Target, a phosphatidylglycerol/phosphatidylinositol transfer protein from Mortierellaceae: MKFITAVAAFVLAAVANAQTQPTFTNCATGATDLVINSFSLSPYPLCIGQNVCATGNGQLSAPVTAGAKLNIVGKYLNRIVYTDAHDLCTLLGNQGHPCPVPVTLTSITACVLVKTTAPAGIPVQLQISATNGNGHVLFCQSANGVLAQNC

Starting nanobody, numbered sequentially: QVQLQESGGGLVQAGGSLRLSCAASGRTDELFAVGWFRQAPGKEREFVATINLLFPGTYYTDSVKGRFTISRDNAKNTVYLQMNSLKPDDTAVYYCAAPEEPPDDFEDEESYDYWGQGTQVTVSS

The predicted pose of the binder on its target:
């Protein structure tokens, strides 16, 4: 039995939940105050009408300050089918990190409700972005094939 | 950017039927949903029914379930409210409405940005 076959079987089983995660990529067109190394959603698939938490790991070059905003846009076949907006400092404060968030923090989590108007069972292109309180782009992350379901 | 025009209101006896129409014009290719609301004299405006124009989905307030049916023309510019088994309590001005962006709640009138002028429905006993 070749080693590669046994390792592939165990890796697929061990990473099955991670492999169902949508792949997020940077969508910012310039400098950002947060450089993200990894970005994930929990739970996934999304449950309509329940909370989802997004975790970004990376490095800040400026503190996250009051007035920071989080925006969520979902598209299907180039049509906007979902929007949401939040005060980011409120969300971060709820996670124990009130603004100003220092540049030393490397893992940032924000939790939001998946609104009841979210479409079920279709692959949505999801864009999650934020502006910092200083007016700079904080981050932009985009993924294709994001699924929501009735749970 | 979107204009809505209701028609089909009138006087009808209890137990009768009426079909309302909501014609949309302007930038209708971006409509997410069309809903019907009604306001009886001296009352707050209340949700009646909404149809999602992008995905399967119809939503009704409990008092009209089984009696009212919301539907659309295949041309996608007109939404209908078929009202059967009408009761005097259905007497109101009926408005159609549409959101600019995907709404937070289909039943919440504050999620709707474009409104028609209204059409009177009167159900006599």
């Amino acid at each position: 039995m070749k080693f590669i076959t046994a390792v592939a079987a165990f890796v697929l089983a061990a990473v099955a939940n991670a492999q169902t995660q949508p792949t997020f990529t940077n969508c910012a067109t310039g400098a950002t105050d947060l450089v993200i190394n990894s970005f994930s959603l929990s739970p996934y698939p999304l449950c309509i009408g329940q909370n989802v938490c997004a975790t970004g790991n990376g490095q800040l070059s400026a503190p996250v300050t009051a007035g920071a905003k989080l925006n969520i846009v979902g598209k299907y076949l180039n049509r906007i089918v979902y929007t949401d907006a939040h005060d980011l400092c409120t969300l971060l404060g709820n996670q124990g990190h009130p603004c100003p968030v220092p540049v030393t923090l490397t893992s940032i989590t924000a939790c939001v409700l998946v609104k009841t108007t979210a479409p079920a069972g279709i692959p949505v292109q999801l864009q999650i972005s934020a502006t910092n309180g200083n007016g700079h782009v904080l981050f932009c992350q985009s993924a294709n094939g994001v699924l929501a379901q009735n749970c | 950017q979107v204009q809505l025009q209701e028609s089909g209101g009138g006087l009808v006896q209890a137990g009768g039927s009426l079909r309302l129409s909501c014609a949309a014009s302007g930038r209708t290719d971006e409509l997410f949903a069309v809903g019907w609301f009604r306001q009886a004299p001296g009352k707050e405006r209340e949700f009646v029914a909404t149809i999602n124009l992008l995905f399967p989905g119809t939503y009704y307030t409990d008092s009209v379930k089984g009696r009212f049916t919301i539907s659309r023309d295949n041309a996608k510019n007109t939404v209908y409210l078929q009202m059967n088994s009408l009761k005097p309590d259905d007497t109101a001005v009926y408005y159609c409405a549409a959101p600019e962006e995907p709404p937070d709640d289909f039943e919440d009138e504050e999620s709707y940005d474009y409104w028609g002028q209204g059409t009177q429905v009167t159900v006599s006993s």

The site on the target spans strand residues Y76, R79, I80, V81, Y82 and T83 and loop residues L77, K115, T116, T117, A118, P119 and I122. All structures here are computer models, and effects on binding are predicted from them, not measured. Each design makes swaps in the template, the best nanobody so far.

What does E30W/P103T do, when the binder's E30 (CDR1) and P103 (CDR3) form backbone hydrogen bonds to target R79 and T117, respectively, and P103 also rests against T117?

The pair is expected to reduce affinity. No reliable pose emerges, so the new contacts are unknown. Tryptophan's bulk or the loss of proline's rigidity could be responsible.

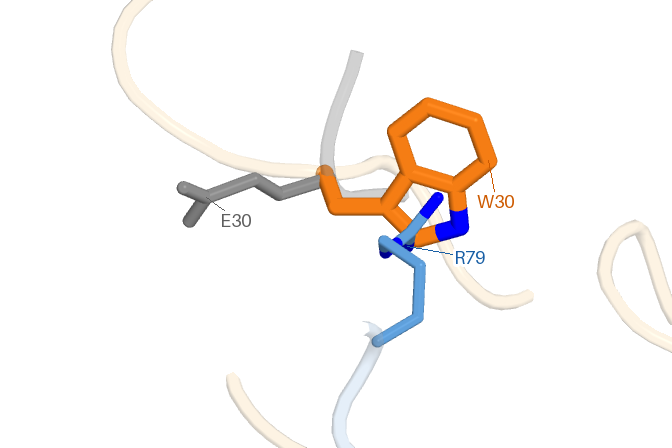
E30W near target R79, with the variant overlaid on the earlier pose; the old side chain is gray, the new one orange and target residues blue. Here and below, any dashes link polar atoms that lie close in one sampled model; the discussion ignores those that don't recur across predictions.

In CDR3, P102 lies against target I80, V81 and Y82, while E110 has no lasting contact. How does P102A/E110D fare?

Reduced affinity is expected, and the binder cannot be placed with confidence. Losing the proline ring from the strand is a plausible cause, though the swaps are not tested separately.

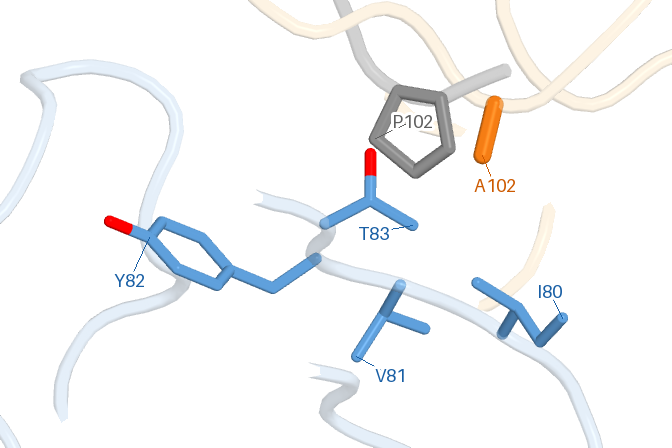
P102A with target I80, V81, Y82 and T83.

What about D104L, at a CDR3 aspartate that presses against target K115 and forms a salt bridge with it?

This is expected to reduce affinity. The pose is uncertain, but leucine cannot pair with lysine's positive charge, which may explain the loss.

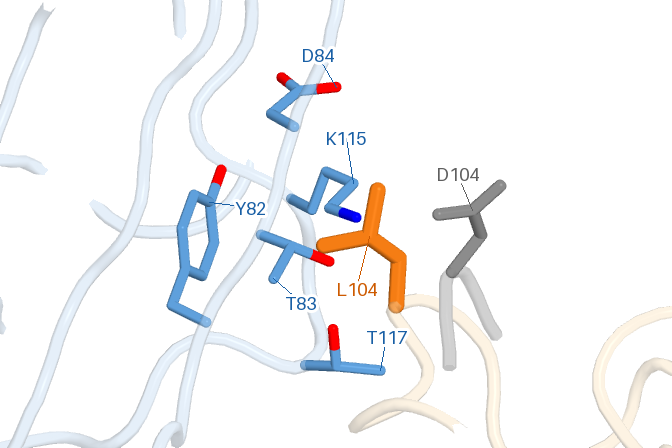
D104L overlaid on the earlier pose, with target Y82, T83, D84, K115 and T117.

The binder's F55, in CDR2, nestles among target Y76, V81, P119 and I122. What follows from F55M?

Affinity is expected to fall, and the model offers no trustworthy pose. Flexible methionine may fill this hydrophobic patch less well than a flat ring.

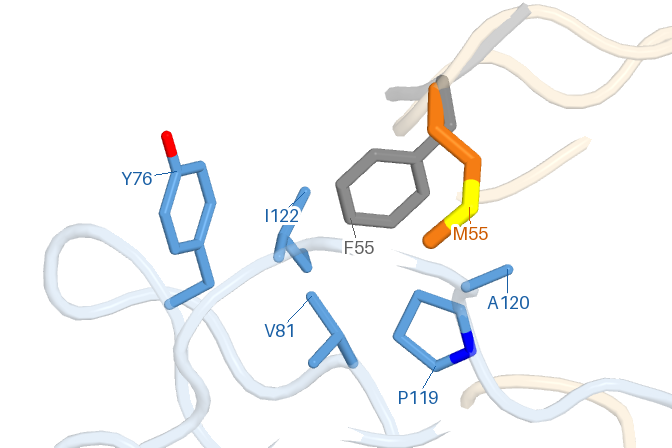
F55M overlaid on the earlier pose, with target Y76, V81, P119, A120 and I122.

How does D105N affect a CDR3 position that only grazes target T117?

Expected affinity stays about the same, so the template is kept. Asparagine brushes target T116 and T117, and the charge at this peripheral position seems to matter little.

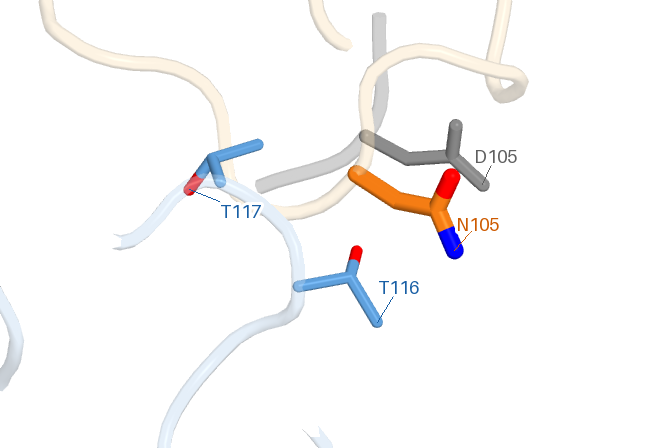
D105N beside target T116 and T117.

In CDR2, L54 leans on target R79. What comes of L54I?

It is expected to enhance affinity greatly, and this design becomes the template. I54 keeps R79 and also reaches target V81, although the binder's D29 loses its backbone hydrogen bond to R79. Branching nearer the backbone probably fits the nonpolar side chain more snugly against the strand.

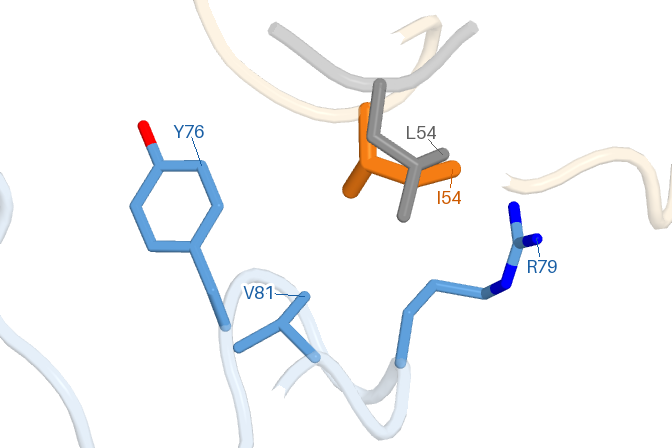
L54I with target Y76, R79 and V81.

What happens with F55Y/E107G, which alters the ring lying on target Y76, V81, P119 and I122 and a CDR3 glutamate with no stable contact?

Enhanced affinity is expected, and both swaps join the template. Y55 keeps the same partners and G107 gains none, while the binder's D104 stops packing against K115 but retains the salt bridge. Tyrosine preserves the ring and glycine may relax the loop, but neither can be credited alone.

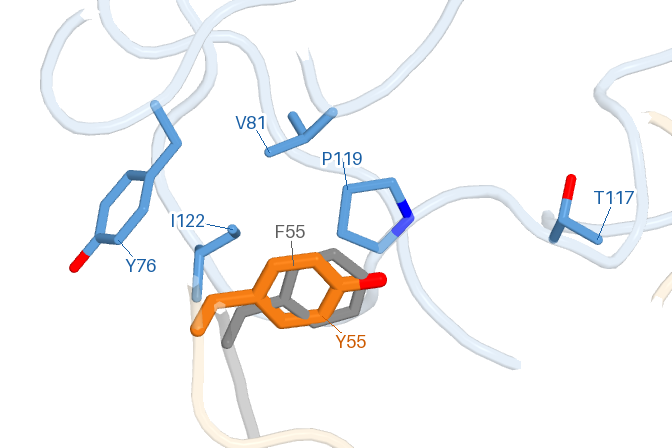
F55Y with target Y76, V81, T117, P119 and I122.

The binder's S111, in CDR3, has no regular partner on the target. What is the effect of S111E?

The swap is expected to reduce affinity. E111 finds no partner either, while the binder's E30 regains a backbone hydrogen bond to R79 and D104 packs on K115 again. These contacts do not explain the loss; another negative charge may disturb an already acidic loop.

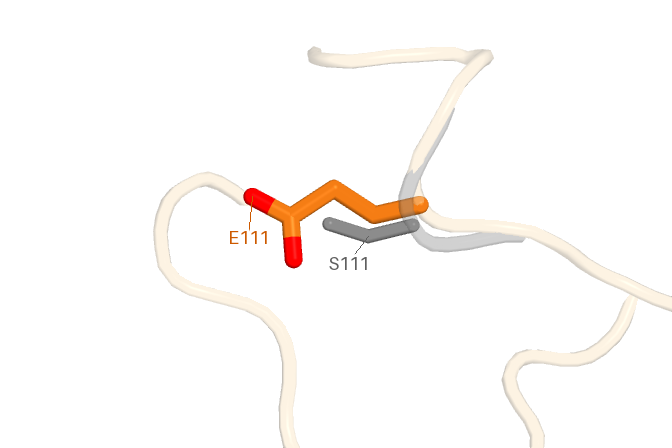
S111E, with no target residue close enough to draw.

How does Y55L play out, given that the tyrosine sits against target Y76, V81, P119 and I122?

A large reduction in affinity is expected, even though leucine touches the same residues. Together with the methionine result, this suggests that the patch favors a broad aromatic face over hydrophobicity alone.

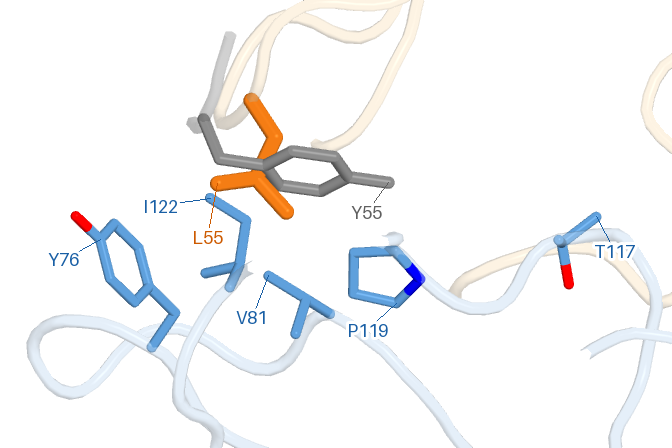
Y55L with target Y76, V81, T117, P119 and I122.

And F106Y, at a CDR3 ring that rests on target T117?

Little change in affinity is expected, and the swap is not kept. Tyrosine rests on T117 too, its hydroxyl apparently neither helping nor interfering.

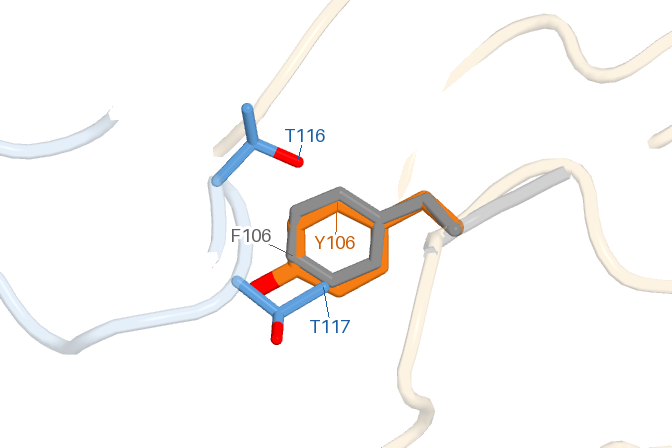
F106Y beside target T116 and T117.

What does E110G do at a CDR3 position without a persistent target contact?

It is expected to leave affinity essentially unchanged, so the template stands. Glycine makes no steady contact either, suggesting that this side chain is dispensable.

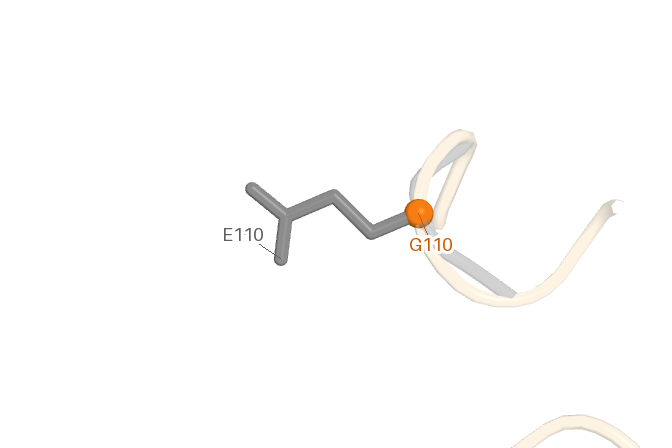
E110G, with no target residue near enough to show.

P99, early in the binder's CDR3, also lacks a steady hold on the target. Where does P99M lead?

This design is expected to enhance affinity and becomes the template. M99 forms no lasting contact, so the interface gives no direct explanation. Replacing proline might let CDR3 settle into a more suitable shape.

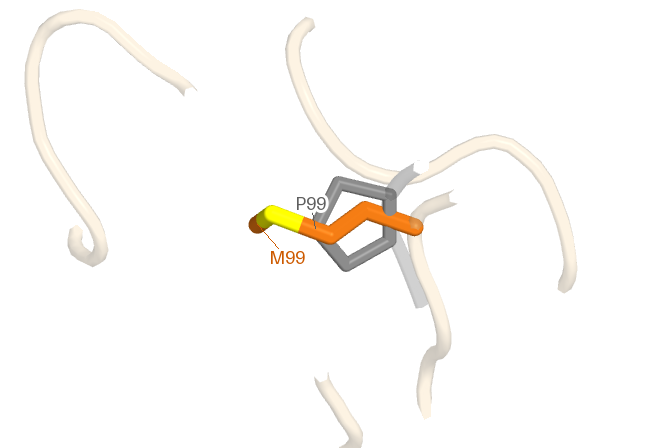
P99M, with no target residue within drawing range.

By now the binder's E30 only skims target R79. What does E30Q bring?

Affinity is expected to hold roughly steady, and E30 stays. Q30 makes a backbone hydrogen bond to R79, but that bond appears to add little.

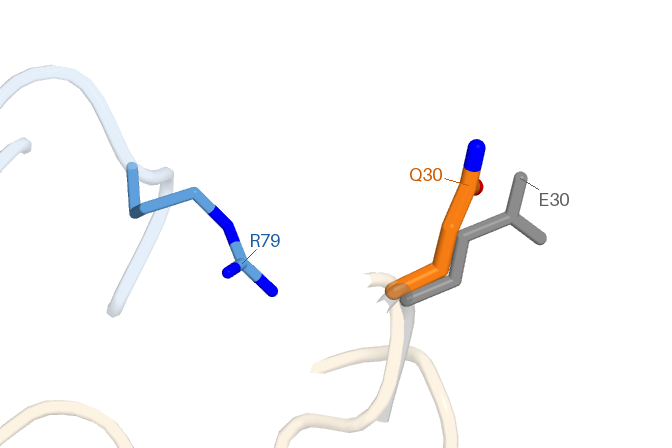
E30Q beside target R79.

What about P103S/D105I in CDR3, where P103 hydrogen-bonds through its backbone to target T117 and D105 lightly touches the same residue?

Together they are expected to reduce affinity sharply. Serine keeps the bond and isoleucine the glancing touch, so the contacts do not account for it. A looser backbone or an exposed hydrophobic side chain could each be costly.

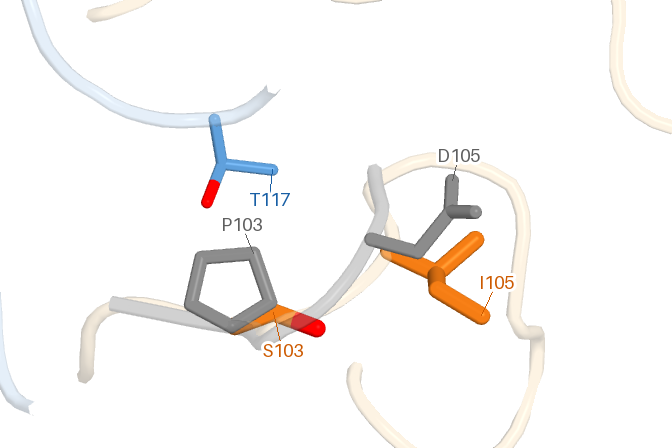
P103S and D105I beside target T117.

The binder's P102 covers target I80, V81 and Y82, and P103 has its backbone bond to T117. How does P102L/P103L turn out?

Here a steep drop in affinity is expected. L102 holds only V81, and L103 loses the bond and just brushes target T83. Elsewhere, the binder's I54 trades R79 and V81 for Y76, its F32 meets R79, and its Y59 hydrogen-bonds to the T117 backbone. The rearrangement suggests that the prolines, singly or together, keep the binder aligned on the strand.

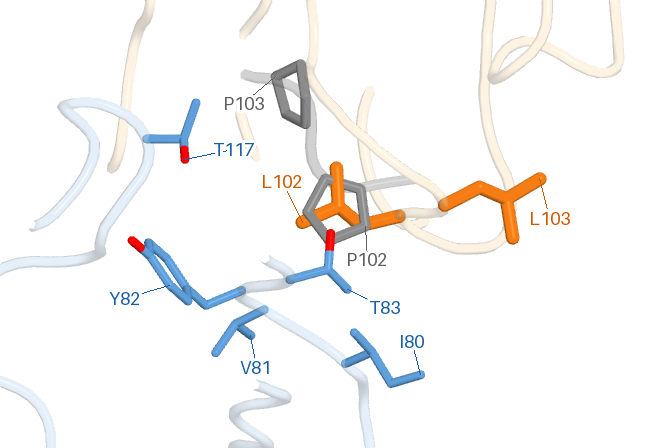
P102L and P103L with target I80, V81, Y82, T83 and T117.

What results from D104P, at the binder aspartate that forms the salt bridge with target K115?

It is expected to reduce affinity. Proline loses the bridge and makes only faint contact with target T117. As with leucine here, the missing negative charge is the likely reason.

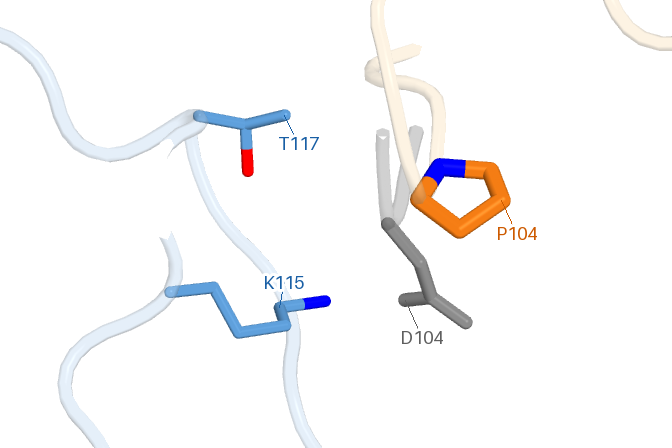
D104P with target K115 and T117.

The best design overall carries L54I/F55Y/P99M/E107G. Its interface is modelled with confidence, and it is expected to have much higher affinity than the starting nanobody.

Its sequence is: QVQLQESGGGLVQAGGSLRLSCAASGRTDELFAVGWFRQAPGKEREFVATINLIYPGTYYTDSVKGRFTISRDNAKNTVYLQMNSLKPDDTAVYYCAAMEEPPDDFGDEESYDYWGQGTQVTVSS

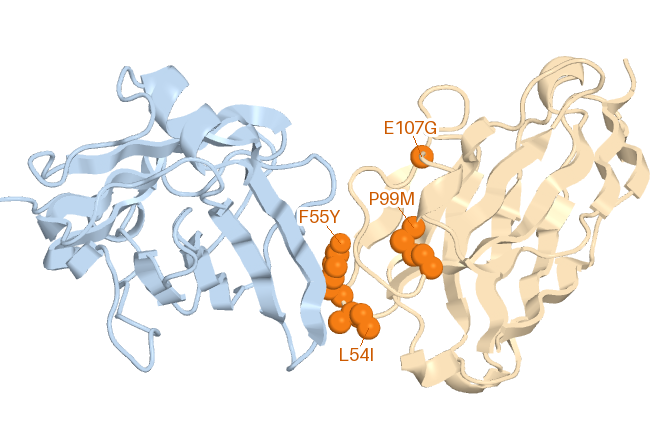
The final complex, with the target pale blue, the binder pale orange and side chains that differ from the start as orange spheres.

What, then, does this target want from a binder?

The predictions favor nonpolar cover around target V81: isoleucine at binder position 54, reaching R79 and V81, and an aromatic ring at 55, among Y76, V81, P119 and I122. The binder's F32 also meets V81, though it is never varied. In CDR3 they favor keeping P102 on the I80 to Y82 strand, P103 bonded to T117, a negative charge at 104 for K115, and phenylalanine or tyrosine at 106 against T117. Away from the contacts, M99 is favored, while G107 is supported only in combination with Y55.

The predictions argue against methionine or leucine at 55, an uncharged residue at 104 and glutamate at 111. Replacing P102 or P103 also looks risky, though the evidence comes only from paired swaps.